Scientist: The target is 50S ribosomal protein L7ae from Synergistota. The site is a largely helical surface with adjoining loops, where nonpolar side chains lie among charged ones.

Target sequence: MSQSKNEELMNILGLSRRAGILLIGQDHVFAAGRHNEKLVVIVTSDCSASVLRSLKPKVERGEAVLLKLDDTDRTALGSHLGVGSAQVVALPQGGLAKKVLAIYDRSDADEQNKSI

Starting minibinder, 77 residues: SQAERAETYGETVVLLKEDIIDKLRAGKINYPPLFPLLEEIEIFLKNNPSVSKKVRDRIEELISIVKGLLEEWLANN

The two are predicted to dock like this:
Amino acid sequence: MSQSKNEELMNILGLSRRAGILLIGQDHVFAAGRHNEKLVVIVTSDCSASVLRSLKPKVERGEAVLLKLDDTDRTALGSHLGVGSAQVVALPQGGLAKKVLAIYDRSDADEQNKSI
Amino acid sequence: SQAERAETYGETVVLLKEDIIDKLRAGKINYPPLFPLLEEIEIFLKNNPSVSKKVRDRIEELISIVKGLLEEWLANN
């Protein structure tokens, strides 16, 4: 993931945290899924296998989309969000979730053109 | 550029309107974190006059709505 792309994603996650709409940690992420709310779930590079296994049914049912931060571990994400450590966060359906998906899917060529 | 980064941040703030207003009215997200966030957004507008009129107008609309909801919440808590 490019440095510009990762920076944009981190900025959106930080704003979402400050607005109180970011779900942080597996307990909060799983509780939201019980209400049939479609989520954009973001995991760190070192997210545990047990958390990933627990997310798999939601992804398979189309209740969540799973994105991985290849260059950000749980300490870095937690520090950015002011919570010490976080290996999984989620955004509920909405404008910021759509923006996160768009940034994540952006190609390397598009990122080069944007940086000019 | 600094102007492009400011416009991008402003566009992201505008997306909060889509994400938070109905949830705030329904009591589905916590109100106290929005006090410092609102201050942050107001400071951003003051410090970034280069932000487009379109984005500025939409942020000011968001600020107005959120301030009203926060004042109502304070009156009840």
């Amino acid at each position: 993931m490019s440095q510009s792309k990762n920076e944009e994603l981190m900025n959106i996650l930080g704003l979402s945290r400050r607005a109180g709409i970011l779900l942080i940690g597996q307990d909060h992420v799983f509780a939201a899924g019980r209400h049939n709310e479609k989520l954009v779930v973001i995991v760190t590079s070192d997210c545990s296998a047990s958390v990933l296994r627990s997310l798999k049914p939601k992804v398979e049912r189309g209740e969540a989309v799973l994105l991985k931060l290849d260059d950000t571990d749980r300490t870095a994400l937690g520090s950015h969000l002011g919570v010490g450590s976080a290996q999984v966060v989620a955004l509920p359906q909405g404008g910021l979730a759509k923006k996160v998906l768009a940034i994540y899917d952006r190609s390397d060529a598009d990122e080069q053109n944007k940086s000019i | 550029s600094q102007a492009e980064r400011a416009e991008t941040y402003g566009e992201t703030v505008v997306l909060l309107k889509e994400d938070i207003i109905d949830k705030l009215r329904a009591g589905k997200i916590n109100y106290p974190p929005l006090f410092p966030l609102l201050e942050e957004i107001e400071i951003f507008l003051k410090n970034n006059p280069s932000v487009s009129k379109k984005v500025r107008d939409r942020i000011e609309e968001l600020i107005s709505i959120v301030k009203g909801l926060l004042e109502e919440w304070l009156a009840n808590n």

Colleague: All the structures and binding outcomes we discuss are computed, and none is measured.

Scientist: The first round is Ile20Lys, in the binder's first helix. What happens?

Colleague: Predicted affinity falls sharply. Ile20 rests against target Ile21, and with lysine no reliable binding arrangement emerges. A charge probably suits that nonpolar contact poorly. The starting design remains the current lead.

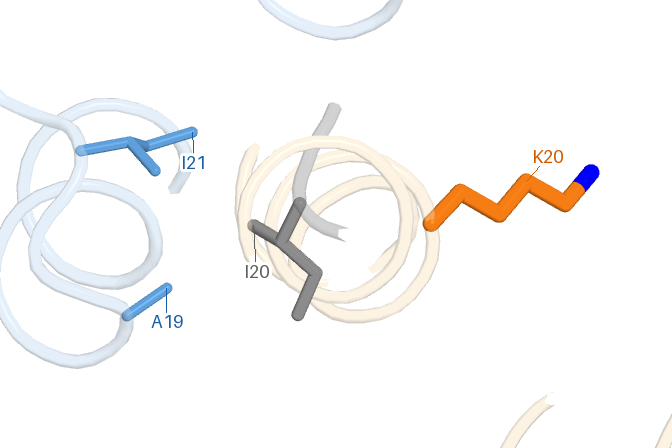
Ile20Lys laid onto the earlier pose, with the old side chain gray, the new one orange, and target Ala19 and Ile21 blue. These views use one predicted model apiece and draw its polar contacts as dashes; the description keeps to bonds found in a majority of the models.

Scientist: What about Leu15Val + Leu34Phe, one in each of the first two helices?

Colleague: The pair ranks worse. Binder Leu15 touches target Gly95, Leu96 and Lys99, but the shorter valine misses Lys99. Phe34 keeps leucine's contact with target Ala19, while Ile20 loses target Ile21. Either change could be responsible.

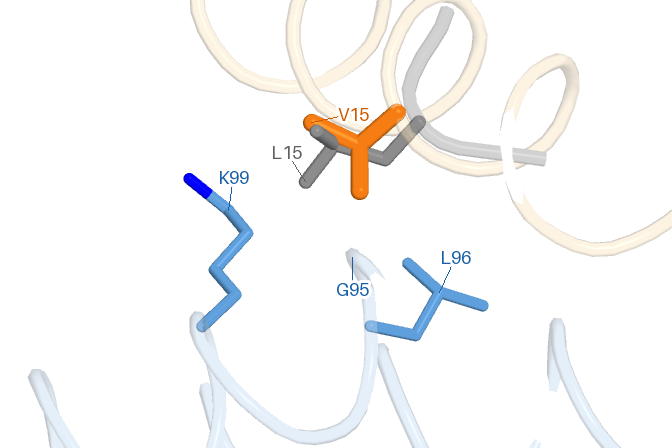
Leu15Val beside target Gly95, Leu96 and Lys99.

Scientist: And Leu15Lys alone?

Colleague: It is predicted to be very damaging. Leucine's packing gives way to an uncertain placement, plausibly because lysine brings charge into a nonpolar contact next to the target's positive Lys99.

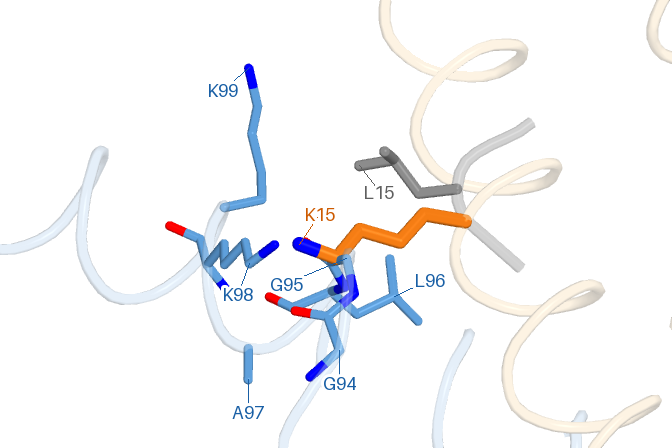
Leu15Lys laid onto the earlier pose, with target Gly94 through Lys99.

Scientist: Next door, how does Leu16Val fare?

Colleague: It ranks far worse. Leu16 lies against target Leu15, and the variant has no dependable pose. Valine is still hydrophobic, but may be too short, and it favors helices less.

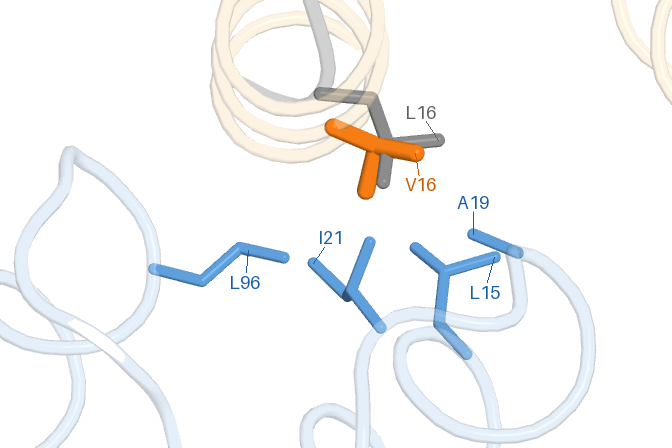
Leu16Val with target Leu15, Ala19, Ile21 and Leu96.

Scientist: What does Thr12Ile do, a turn earlier?

Colleague: Predicted affinity rises, making this the current lead. Threonine sits against target Leu15, which isoleucine only grazes, so local packing doesn't explain the gain. The binder shifts: its Val14 now meets target Gly95, Leu96 and Lys99, its Leu15 leaves Gly95 and Lys99, and its Leu16 leaves target Leu15.

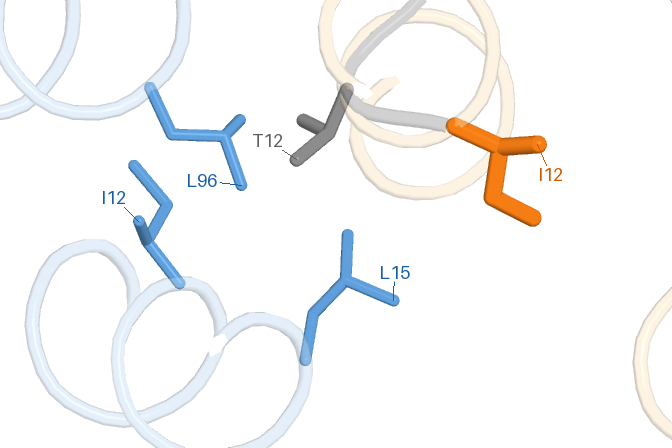
Thr12Ile with target Ile12, Leu15 and Leu96.

Scientist: Suppose we add Leu15Ile + Glu40Trp.

Colleague: That ranks far worse, and the binder cannot be placed reliably. Beforehand, binder Leu15 contacts target Leu15, Ala19 and Leu96, and Glu40, in the second helix, forms a salt bridge with target Arg18. Trading that bridge for a bulky neutral ring is a plausible cost, though it isn't isolated.

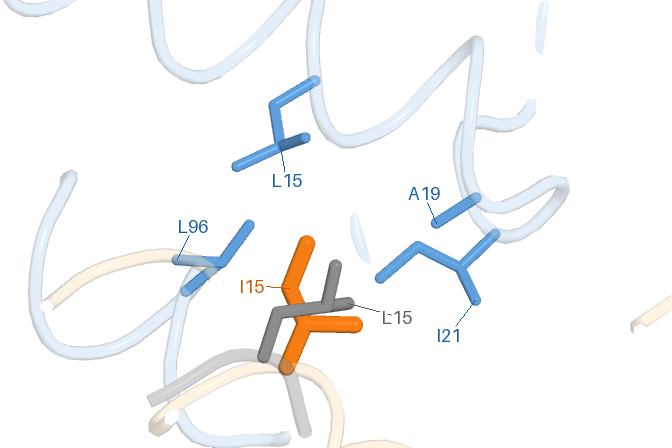
Leu15Ile with target Leu15, Ala19, Ile21 and Leu96.

Scientist: How about Glu7Arg + Val14Thr, both in the first helix?

Colleague: Together they are predicted to be advantageous, and both carry forward. Arginine replaces repulsion from target Glu8 with a salt bridge, while Thr14 keeps valine's contacts with target Gly95, Leu96 and Lys99. The charge reversal offers an explanation, but this round can't divide the credit.

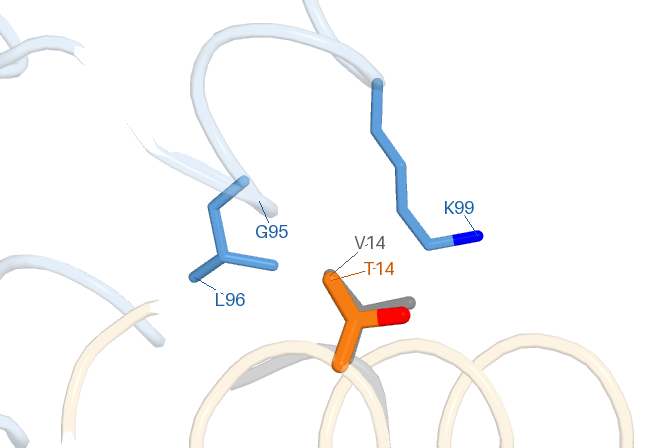
Val14Thr beside target Gly95, Leu96 and Lys99.

Scientist: And Leu15Ile + Tyr31Pro?

Colleague: This ranks better and becomes the current lead. Ile15 keeps target Leu15 and Leu96 and exchanges Ala19 for Ile21. Position 31, in the second helix, has no steady target contact either way. Binder Ile29 gains target Ile21, and binder Pro33 gains target Gly20. Since Ile15 is acceptable here, suspicion for the earlier drop falls more on Glu40Trp.

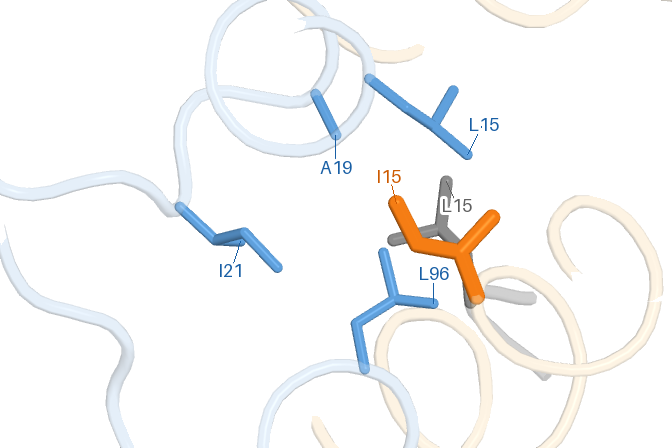
Leu15Ile among target Leu15, Ala19, Ile21 and Leu96.

Scientist: What follows from Arg7Asp?

Colleague: Predicted affinity falls steeply. Arg7 leans on target Glu8, whereas aspartate puts a negative charge near it. Repulsion is the likely reason.

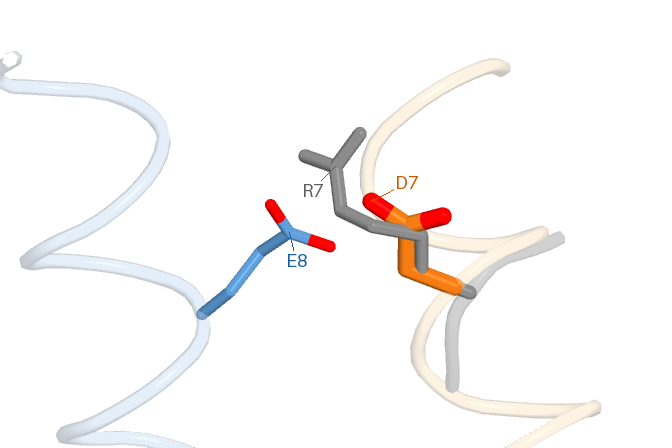
Arg7Asp near target Glu8.

Scientist: Then Ile15Val + Lys23Gly, in the first helix?

Colleague: They are predicted to be tolerated, ranking about level, so the current lead stays. Valine keeps target Leu15 and Leu96 but loses Ile21, and glycine gives up Lys23's hydrogen bond to the target Gln93 backbone. A new contact between binder Glu11 and target Lys99 may compensate.

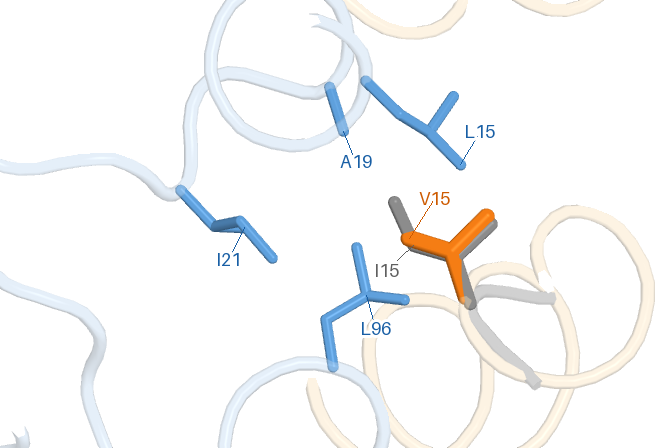
Ile15Val with target Leu15, Ala19, Ile21 and Leu96.

Scientist: What about Ile29Val, in the binder's loop?

Colleague: It ranks worse. Isoleucine nestles against target Ile21, while valine, one carbon smaller, hardly reaches it. That extra reach appears useful.

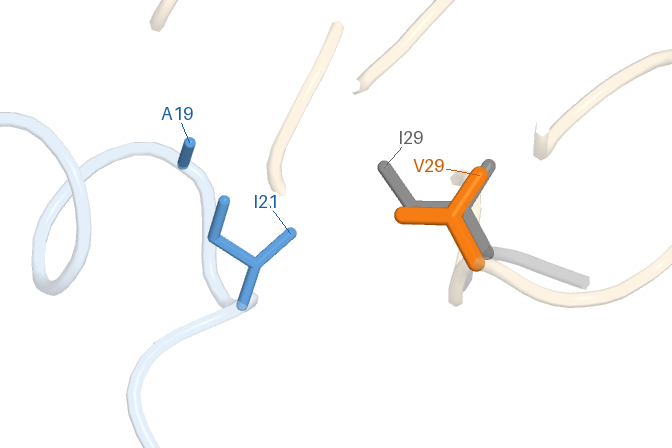
Ile29Val near target Ala19 and Ile21.

Scientist: How does the second helix take Leu37Ala + Glu40Leu?

Colleague: The pair is predicted to be severely damaging. Leu37 covers target Ala19 and Glu40 pairs with target Arg18, but the variant has no convincing pose. Lost bulk, lost charge or both could account for it.

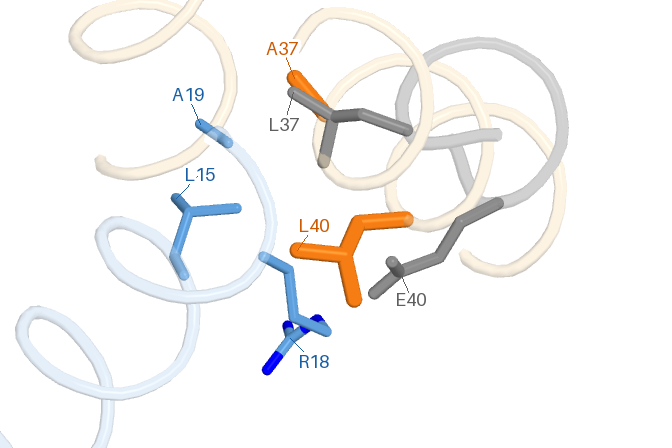
Leu37Ala + Glu40Leu laid onto the earlier pose, with target Leu15, Arg18 and Ala19.

Scientist: Back in the first helix, Arg7Asp + Gly10Tyr?

Colleague: It ranks far worse. Arg7's contact with target Glu8 and Gly10's faint one with target Lys99 disappear, and neither replacement finds a steady partner. Thr14 also loses target Lys99. Arg7Asp alone is already very costly, so tyrosine's part is unclear.

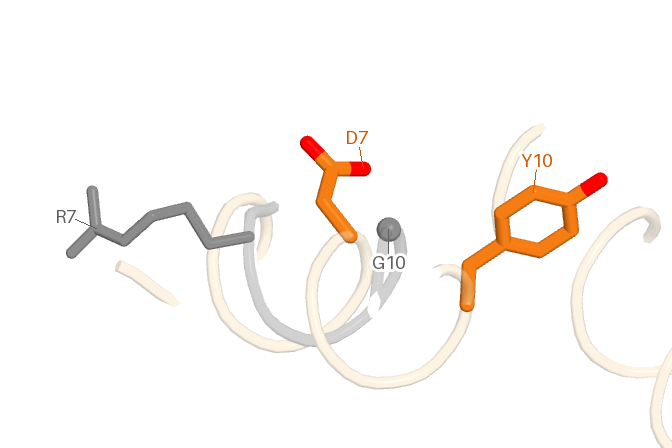
Arg7Asp + Gly10Tyr, with the old binder laid onto the new pose and no target residue close enough to draw.

Scientist: What if that helix carries Glu18Arg + Asp19Lys?

Colleague: Predicted affinity falls a long way, leaving no trustworthy pose. Glu18 touches target Gly95 and forms a salt bridge with Lys98. Asp19 touches target Ile21 and Gly94 and hydrogen bonds to the backbone of Gly95 and Leu96. Arginine probably repels Lys98, and lysine's charged tip cannot accept hydrogen bonds as aspartate does.

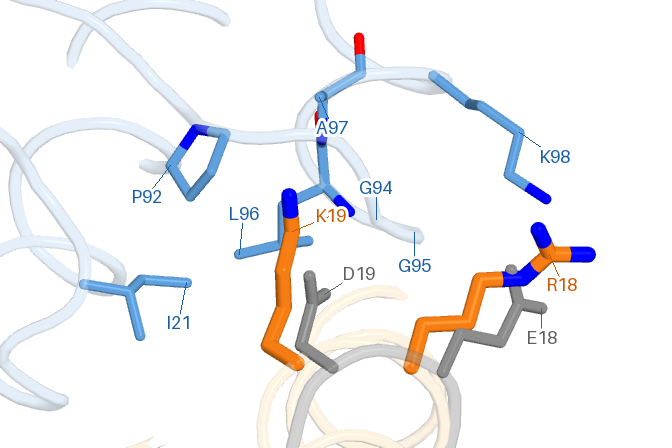
Glu18Arg + Asp19Lys laid onto the earlier pose, with target Ile21, Pro92 and Gly94 through Lys98.

Scientist: And Leu37Pro?

Colleague: That ranks far worse. Leucine's contact with target Ala19 gives way to an unresolved binding arrangement. Proline offers less reach and lacks a backbone hydrogen bond donor, so it may also distort the second helix.

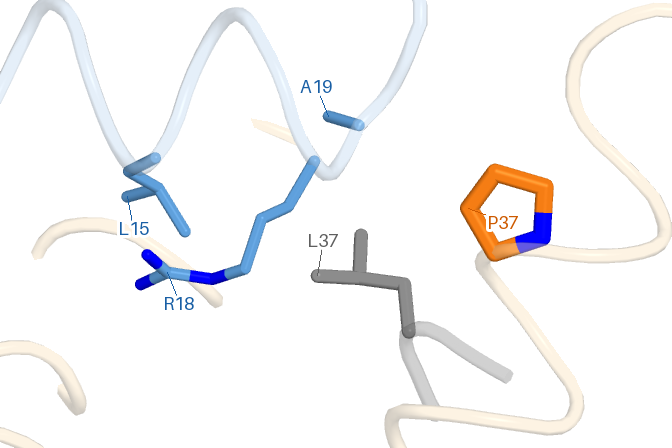
Leu37Pro with target Leu15, Arg18 and Ala19.

Scientist: Where does Arg7Glu + Lys23Ala land?

Colleague: It ranks worse than the current lead. Position 7 still touches target Glu8, now with a like charge, though it gains a salt bridge to target Lys114. Alanine loses the hydrogen bond to target Gln93. The new bridge apparently doesn't cover the costs.

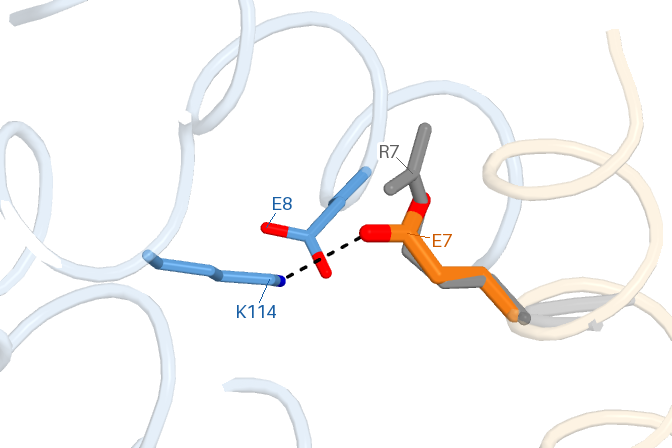
Arg7Glu with target Glu8 and Lys114.

Scientist: And Arg7Glu + Lys23Leu?

Colleague: This is predicted to be highly damaging. The same contacts with target Glu8 and Gln93 are at stake, but now no pose is credible. Leucine seems less suitable than alanine at 23 in this background, for reasons the contacts don't show.

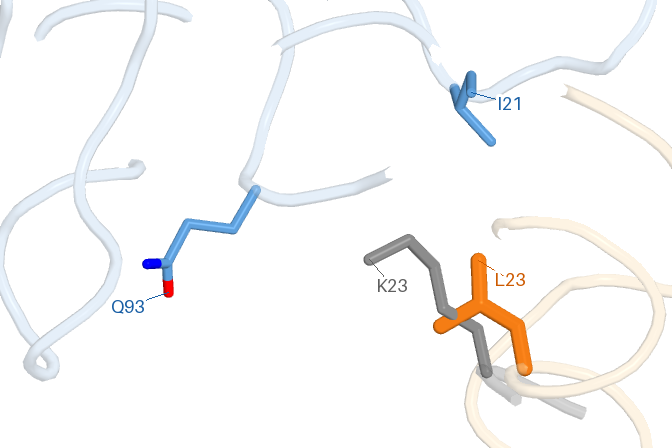
Lys23Leu near target Ile21 and Gln93.

Scientist: What does Lys17Leu do in the first helix?

Colleague: Predicted affinity rises, and the change is kept. Neither side chain steadily touches the target, so the effect is presumably indirect. The pose shifts, bringing binder Thr8 onto target Glu8, Tyr9 onto target Leu15, and Glu11 into a salt bridge with target Lys99. Binder Glu4 escapes the like charge of target Glu7, while Arg7 leaves target Glu8 and Glu11 leaves target Ile12.

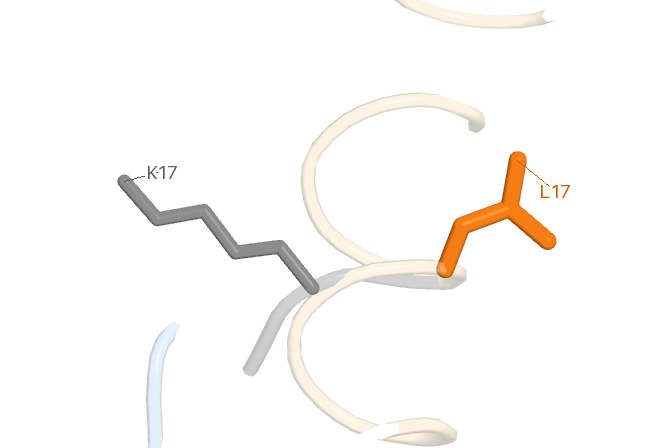
Lys17Leu, with the old binder laid onto the new pose and no target residue near enough to draw.

Scientist: Which design is best overall?

Colleague: That one, carrying Glu7Arg + Thr12Ile + Val14Thr + Leu15Ile + Lys17Leu + Tyr31Pro. It ranks far better than the start, with a confidently predicted interface.

Final sequence: SQAERARTYGEIVTILLEDIIDKLRAGKINPPPLFPLLEEIEIFLKNNPSVSKKVRDRIEELISIVKGLLEEWLANN

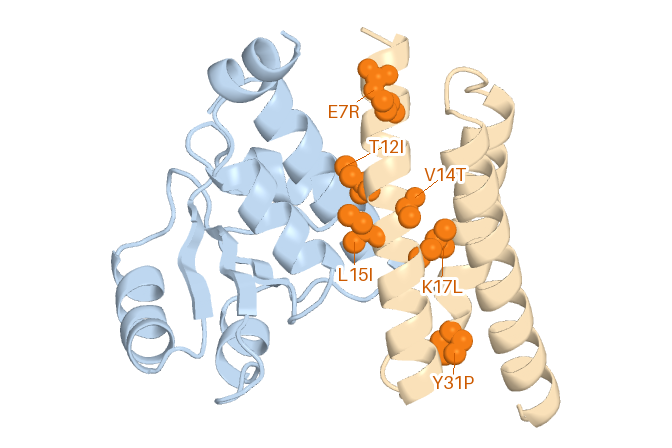
The final complex, with the target pale blue, the binder pale orange and side chains that differ from the start as orange spheres.

Scientist: So what does this target want from a binder?

Colleague: The predictions favor a nonpolar center with enough reach. In the final pose, binder Ile15 meets target Gly95, Leu96 and Lys99, and Leu16 meets target Leu15 and Leu96. Binder Ile20, Leu34 and Leu37 gather around target Ala19, and Ile29 and Lys23 lie against target Ile21. Binder Tyr9 and Ile12 extend the patch to target Leu15 and Ile12.

Around that center, they favor matched polar groups: Asp19 for the target's Gly95 and Leu96 backbone, Glu40 for target Arg18, Glu11 for target Lys99 and Arg5 for target Glu7. Arginine is preferred to an acid at binder position 7, at least in poses where it faces target Glu8, and leucine is preferred to lysine at 17 despite having no steady target contact.

They disfavor lysine at 15 or 20, valine at 16 or 29, and proline at 37. Paired changes also argue, less directly, against reversing the charges at 18 and 19 or removing the acid at 40.